The target was a redoxin domain-containing protein from Archaea, possibly a single domain of it.

Target sequence: MALRIGQKVPDFALPDSDGKALSLDELTEQGSLLIAFFPFAFSGTCDKEMCTFRDGFGTLESSGSRLVGISVDSVYSLRAFSQTYGLQFPLLSDFNKKVTKLYGVLQDPWVGLSYKGVAKRSVFLVDKKGILRYRWVTDVPSEEPPYPEVMRAVQKLSP

Starting minibinder: DEEDARLAREARALLRRYGREEVLRMVERARARLRAAPDADSDENRAIQGALLGFKQALEDGTGSEDDEEFLRDLMRALYDAEN

In silico complex, binder last:
């Protein structure tokens, strides 16, 4: 079921690449949260996406928002991914796909992987009350988020 | 589930039988095979290479242990994926 704008998003607590659990409440404590789901680490499109968010990090921070990436990769893959590309925002492991399902972005088995599913590339902007304010989801694995649109949505929440 | 538990048991048996150094060498050989494969640049092959890099690091710094079911399961899955 697709989440709707104005809906309270599902709660979660997921391990980051160091194995430390981060919760939705902690991530929204100081402001809004931008959640970027991606299919799996080290794919070409995921590399481009994460680096694009990395390079725009100062704009997010000055807007008072935090950024997390979520995928079904293990914490070990995510640690290597974060270190390889110098990512300064947390990557969270949804290895059992529970949060991916709750957000309605689980994609059918990916061609060429033995996994039962991966996260669709998507962006969710959540305010400090846990309310969904922006949603973008694609069924096309090679489609990147509309970064200018996403950043405008973040800036609107942080007048 | 049942497959996850089986993978974890296999990885634990590997670690107990061969020790961390030999399992690290298995990971490195698997990475080398993937880099030499015709599809080395595919998204799937690169994902497996990256996962194995993560396991190499965990074996080296001691963060991966035989008491960590998720580490064990994920390690074994990555090694099996590297065989395909």
């Amino acid at each position: 079921m697709a989440l709707r704008i104005g809906q309270k998003v599902p709660d979660f607590a997921l391990p980051d690449s160091d194995g430390k659990a981060l919760s939705l409440d902690e991530l929204t404590e100081q402001g809004s949260l931008l959640i970027a789901f991606f299919p799996f680490a080290f794919s070409g499109t995921c590399d481009k996406e994460m680096c694009t968010f990395r390079d725009g990090f100062g704009t997010l921070e000055s807007s008072g928002s935090r950024l997390v990436g979520i995928s079904v990769d293990s914490v070990y893959s995510l640690r290597a991914f974060s270190q390889t590309y110098g990512l300064q925002f947390p990557l969270l492991s949804d290895f059992n796909k529970k949060v991916t399902k709750l957000y309605g972005v689980l994609q059918d088995p990916w061609v060429g992987l033995s996994y039962k599913g991966v996260a669709k590339r998507s962006v969710f902007l959540v305010d400090k009350k846990g309310i969904l304010r922006y949603r973008w989801v694609t069924d096309v694995p090679s489609e990147e988020p509309p970064y200018p649109e996403v950043m405008r949505a973040v800036q609107k929440l942080s007048p | 589930d049942e497959e996850d538990a089986r993978l974890a048991r296999e990885a634990r048996a590997l670690l107990r039988r061969y020790g961390r150094e030999e399992v690290l060498r298995m990971v490195e050989r698997a990475r080398a095979r993937l880099r030499a494969a015709p599809d080395a640049d595919s998204d799937e092959n690169r994902a497996i290479q990256g996962a194995l890099l993560g396991f190499k690091q965990a074996l080296e710094d001691g963060t991966g242990s035989e008491d960590d079911e998720e580490f064990l399961r994920d390690l074994m899955r990555a090694l099996y994926d590297a065989e395909n």

All structures and outcomes described here were computed rather than measured, and remain unverified predictions.

## Mutant 1: p.Glu44Tyr and p.Asp68Leu

Glu44, in binder helix 3, hydrogen-bonded to target Trp110 and lay against Trp110, Gly112 and Leu113. Asp68, in a binder loop, hydrogen-bonded to target Tyr76. The predicted outcome of replacing both was a large loss of affinity.

The mutant could not be placed reliably on the target. A bulky tyrosine or the lost hydrogen bonds may have been responsible, but the effects could not be separated. The starting design remained the incumbent, the best so far.

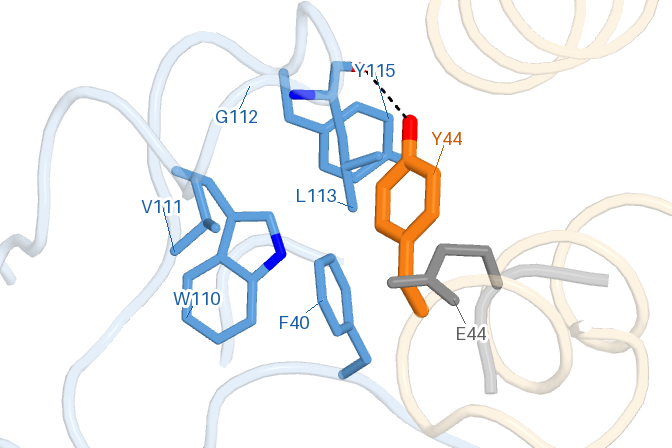
p.Glu44Tyr near target Trp110, Gly112 and Leu113, with the old side chain gray, the new one orange and target residues blue. Each close-up shows one of several predicted models, with close polar atoms joined by dashes; the text follows the consensus of the predictions, so the two can differ.

## Mutant 2: p.Ala47Ile

Ala47, in binder helix 3, rested against target Phe40. This mutant was expected to bind more strongly than the incumbent.

Isoleucine kept that contact and also reached target Ser43 and Leu113. Filling this largely hydrophobic space probably outweighed the packing lost between binder Asp43 and target Phe40, and between binder Arg46 and target Phe42. The substitution was carried forward.

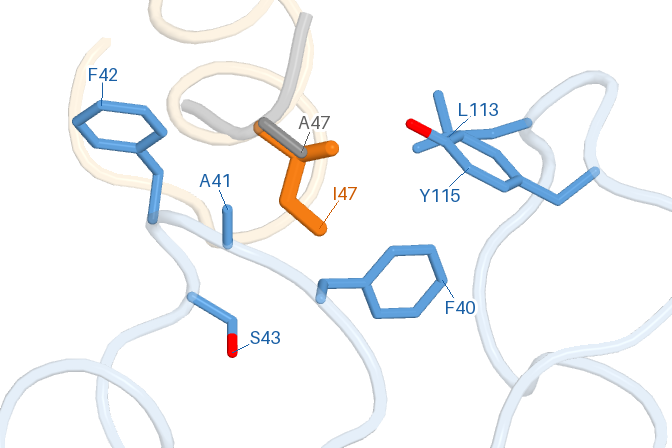
p.Ala47Ile with target Phe40, Phe42, Ser43 and Leu113.

## Mutant 3: p.Thr63Ser

Thr63, in a binder loop, only grazed target Tyr76 and Arg79. According to the model, the substitution likely had little effect on binding.

Serine grazed the same residues, suggesting that threonine's methyl group contributed little. The incumbent stayed.

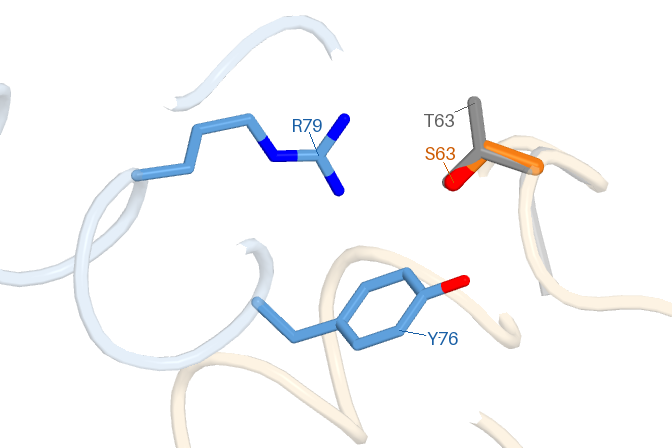
p.Thr63Ser beside target Tyr76 and Arg79.

## Mutant 4: p.Phe71Leu

Phe71, in binder helix 4, leaned against target Tyr76. Under p.Phe71Leu, predicted affinity held roughly steady.

Leucine preserved the contact. Binder Asp68 and Arg77 gained packing against target Tyr76 and Tyr115, respectively, while binder Phe55, Gln57 and Asp61 lost their respective interactions with target Tyr76, Gln83 and Arg79. These shifts may have offset one another. Phe71 was retained.

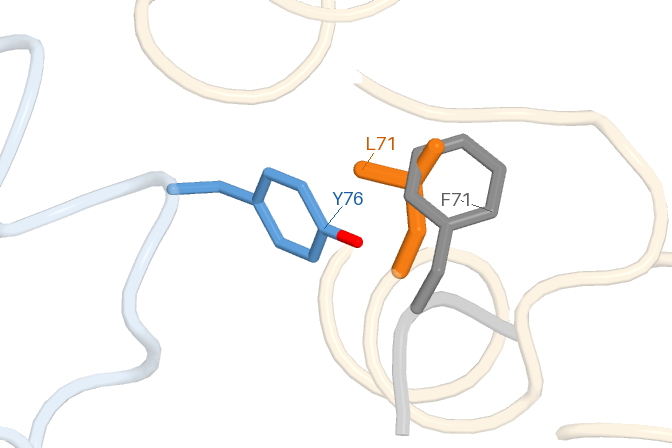
p.Phe71Leu next to target Tyr76.

## Mutant 5: p.Gly50Pro

Gly50, within binder helix 3, made only glancing contact with target Phe42 and Ala80. Introducing proline was predicted to make binding much weaker.

No dependable binding arrangement emerged. Proline lacks the backbone amide hydrogen that helical bonding requires, so it plausibly distorted a helix carrying much of the interface. The mutant was dropped.

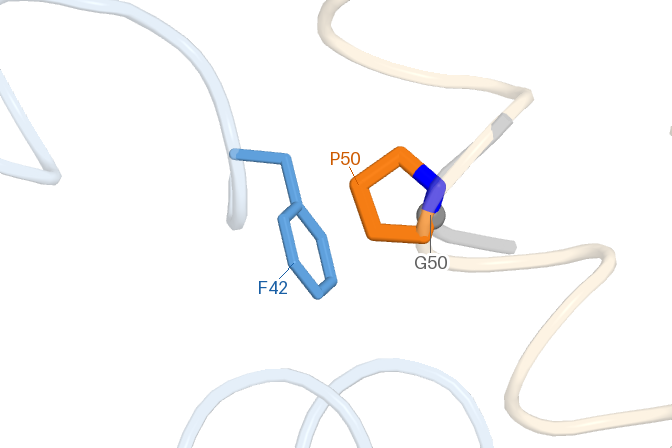
p.Gly50Pro, overlaid on the earlier design's pose, near target Phe42.

## Mutant 6: p.Ile48Thr

Ile48, in binder helix 3, sat against target Leu113. The predicted outcome for p.Ile48Thr was a gain of affinity.

The smaller, more polar threonine only brushed that leucine, so the contacts did not explain the gain. This mutant became the incumbent.

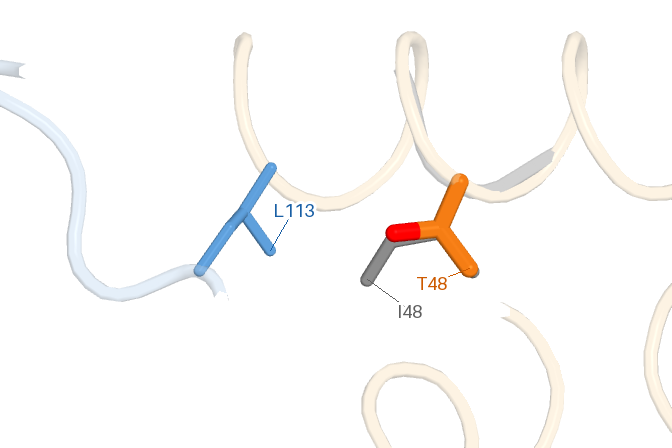
p.Ile48Thr beside target Leu113.

## Mutant 7: p.Ala51Leu

Ala51, in binder helix 3, lay just within reach of target Ser77. With leucine there, binding was expected to be far weaker than the incumbent's.

Leucine merely skimmed target Ser77 and Tyr115, although binder Thr63 gained a hydrogen bond to target Arg79. The site may have lacked room for a larger side chain, but the contacts offered no clear cause. Ala51 was kept.

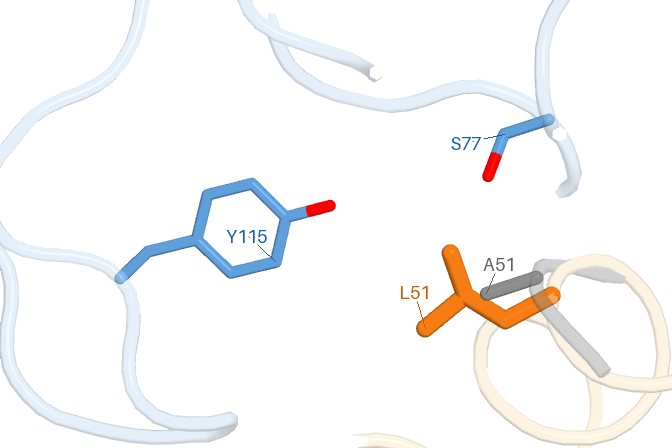
p.Ala51Leu with target Ser77 and Tyr115.

## Mutant 8: p.Leu53Ile

Leu53, in binder helix 3, packed against target Ala80. The model suggested that this substitution left binding essentially unchanged.

Isoleucine covered the same alanine, so either hydrophobic isomer seemed adequate. Binder Glu44 gained a hydrogen bond to the backbone of target Gly112, and binder Asp81 settled against target Ser114, without evident benefit. The incumbent stood.

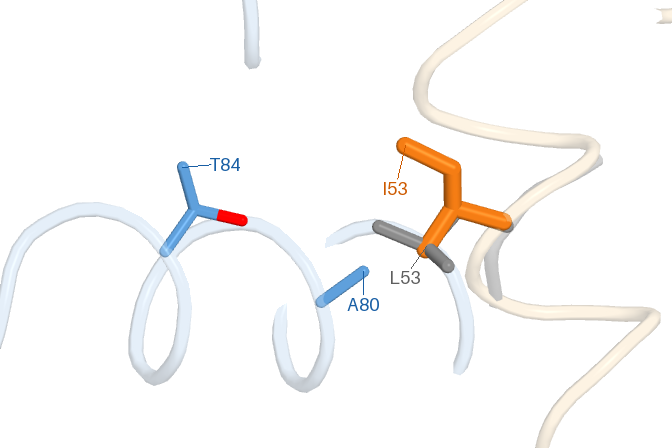
p.Leu53Ile near target Ala80 and Thr84.

## Mutant 9: p.Glu44Arg and p.Glu70Val

In the incumbent, Glu44 lay against target Val111 and Leu113, while Glu70, in binder helix 4, touched target Phe95. Under the paired substitutions, computed affinity went up.

Arg44 kept only the contact with target Leu113. Val70 met both target Ser74 and Phe95, and binder Asp81 gained packing against target Ser114. A compact hydrophobic group may have suited the aromatic surface better than a carboxylate, but neither substitution was tested alone. Both were carried forward.

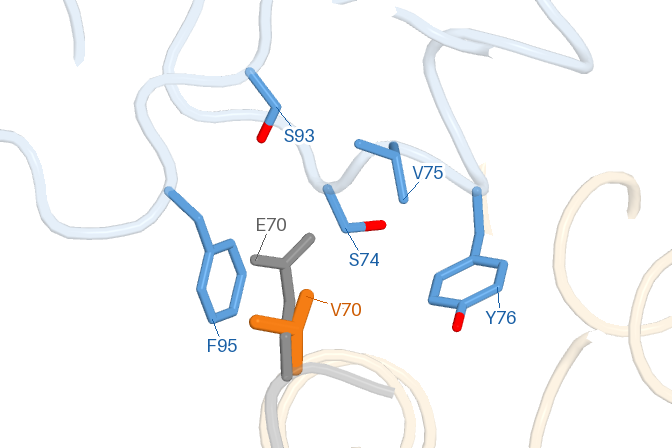
p.Glu70Val with target Ser74, Tyr76 and Phe95.

## Mutant 10: p.Gln57Trp and p.Val70Asp

Gln57, in binder helix 3, hydrogen-bonded to target Gln83, and binder Val70 rested on target Ser74 and Phe95. Adding these substitutions was predicted to weaken binding greatly.

Trp57 spread across target Arg79, Ala80 and Gln83 without the hydrogen bond. Asp70 made no lasting contact, and binder Arg77 lost its hydrogen bond to target Tyr115. Lost polar pairing, a charge beside the hydrophobic patch, or both could have been responsible. Neither substitution was kept.

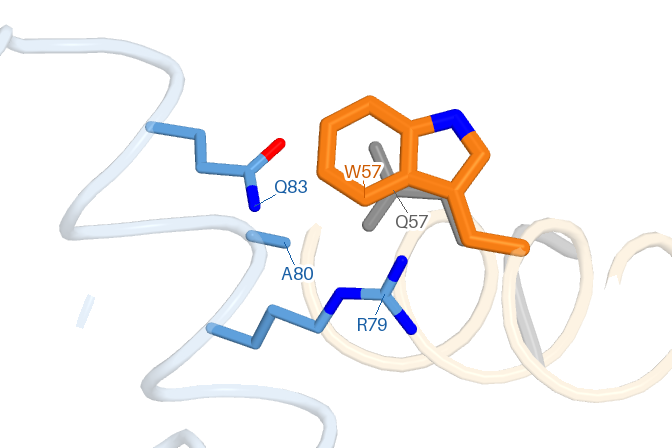
p.Gln57Trp near target Arg79, Ala80 and Gln83.

## Mutant 11: p.Ile47Val

Binder Ile47 nestled among target Phe40, Ser43, Leu113 and Tyr115. The predicted outcome for p.Ile47Val was no appreciable change in affinity.

Valine reached the same residues, although binder Arg77 lost its hydrogen bond to target Tyr115. Either branched side chain apparently filled space that alanine had left open. The incumbent kept isoleucine.

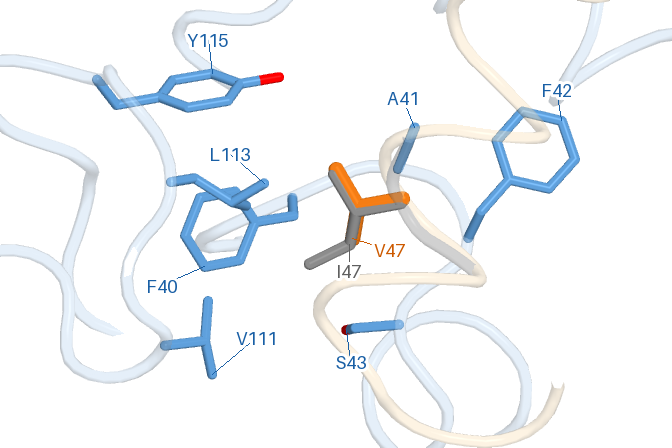
p.Ile47Val among target Phe40, Ser43, Leu113 and Tyr115.

## Mutant 12: p.Val70Leu

Binder Val70 contacted target Ser74 and Phe95. The leucine mutant was expected to bind more weakly than the incumbent.

Leucine held only target Phe95. Binder Arg73 lost its packing on that ring, binder Asp74 its hydrogen bond to target Ser74, and binder Asp1 its salt bridge to target Lys116. Hydrophobicity alone seemed insufficient, with the longer side chain perhaps displacing its neighbors. Val70 stayed.

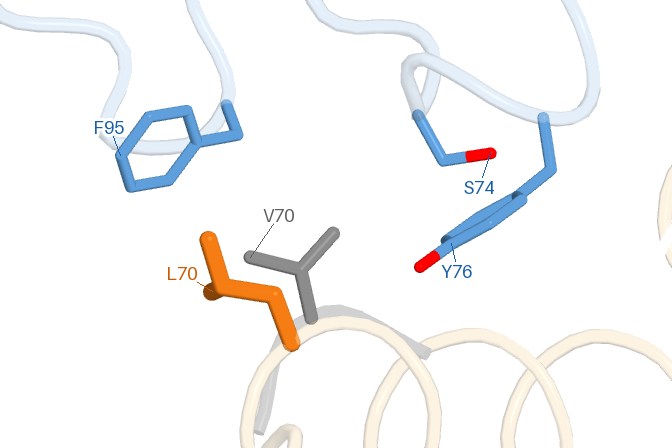
p.Val70Leu beside target Ser74, Tyr76 and Phe95.

## Mutant 13: p.Gly64Glu

Gly64, in a binder loop, lightly brushed target Tyr76. By the model's account, the substitution likely diminished binding.

Glutamate found no stable partner on the target. Glycine permits backbone angles that other residues disfavor, and the loop may have needed that freedom. The mutant was set aside.

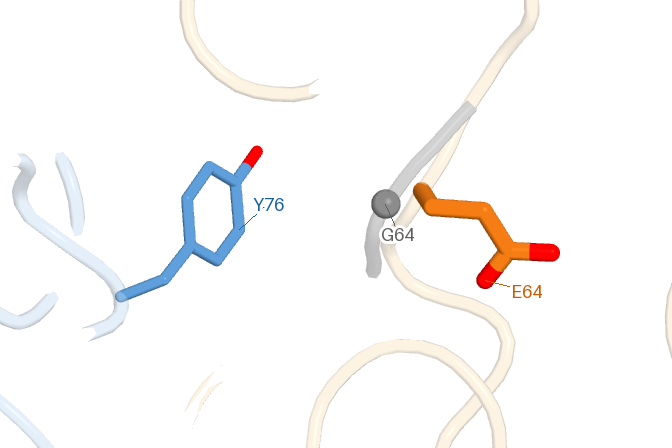
p.Gly64Glu near target Tyr76.

## Mutant 14: p.Arg77Ile and p.Asp81Asn

In binder helix 4, Arg77 lay along target Ser114 and Tyr115, hydrogen-bonding to the latter. Binder Asp81 touched target Leu113 and Ser114, hydrogen-bonding to the serine's backbone and side chain. Under these substitutions, modelled affinity went down.

Ile77 scarcely reached target Ser114, Asn81 retained only target Leu113, and binder Ile47 lost contact with target Tyr115. Losing the polar network was the likely cause, though each substitution's share was unknown. The incumbent was unchanged.

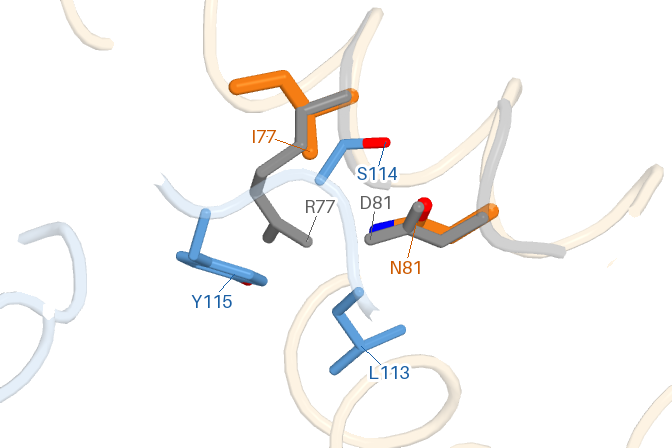
p.Arg77Ile and p.Asp81Asn with target Leu113, Ser114 and Tyr115.

## Mutant 15: p.Asp81Pro

Binder Asp81, which packed against target Leu113 and Ser114 and hydrogen-bonded to the serine, was now replaced alone. Adding p.Asp81Pro was predicted to make binding far weaker.

Proline made no persistent contact. Binder Arg77 also lost its hold on target Tyr115, and binder Phe55 its packing on target Tyr76. Proline probably disturbed helix 4 besides removing the carboxylate, and it was not adopted.

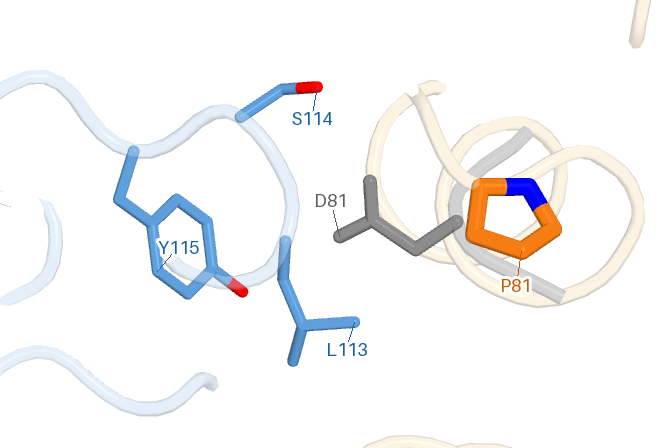
p.Asp81Pro near target Leu113, Ser114 and Tyr115.

## The resulting design

The best design combined p.Glu44Arg, p.Ala47Ile, p.Ile48Thr and p.Glu70Val. It was predicted to bind far better than the starting minibinder, with a confidently modelled interface.

Final sequence: DEEDARLAREARALLRRYGREEVLRMVERARARLRAAPDADSDRNRITQGALLGFKQALEDGTGSEDDEVFLRDLMRALYDAEN

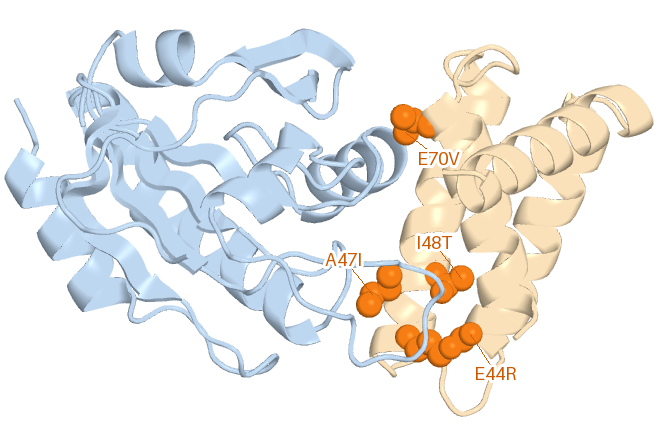
The whole final complex, with the target pale blue, the binder pale orange and side chains differing from the start as orange spheres.

The predictions favored hydrophobic side chains of fitting size: isoleucine or valine at binder position 47, facing target Phe40 and Leu113, and valine rather than leucine at 70, facing target Ser74 and Phe95. Binder positions 53 and 71 tolerated conservative hydrophobic swaps against target Ala80 and Tyr76, respectively. Binder Thr48 was favored for unclear reasons, and Arg44 was assessed only alongside Val70.

The favored design also kept its polar contacts, notably binder Arg77 and Asp81 against target Ser114 and Tyr115. Binder Gln57 and Asp68 hydrogen-bonded to target Gln83 and Tyr76, and binder Arg46 and Asp61 formed salt bridges with target Asp47 and Arg79, though their individual value was not isolated.

In the binder, the predictions disfavored proline at helical positions 50 and 81, leucine in place of the small Ala51, glutamate in place of the loop's Gly64, and paired substitutions that sacrificed hydrogen bonds to the target.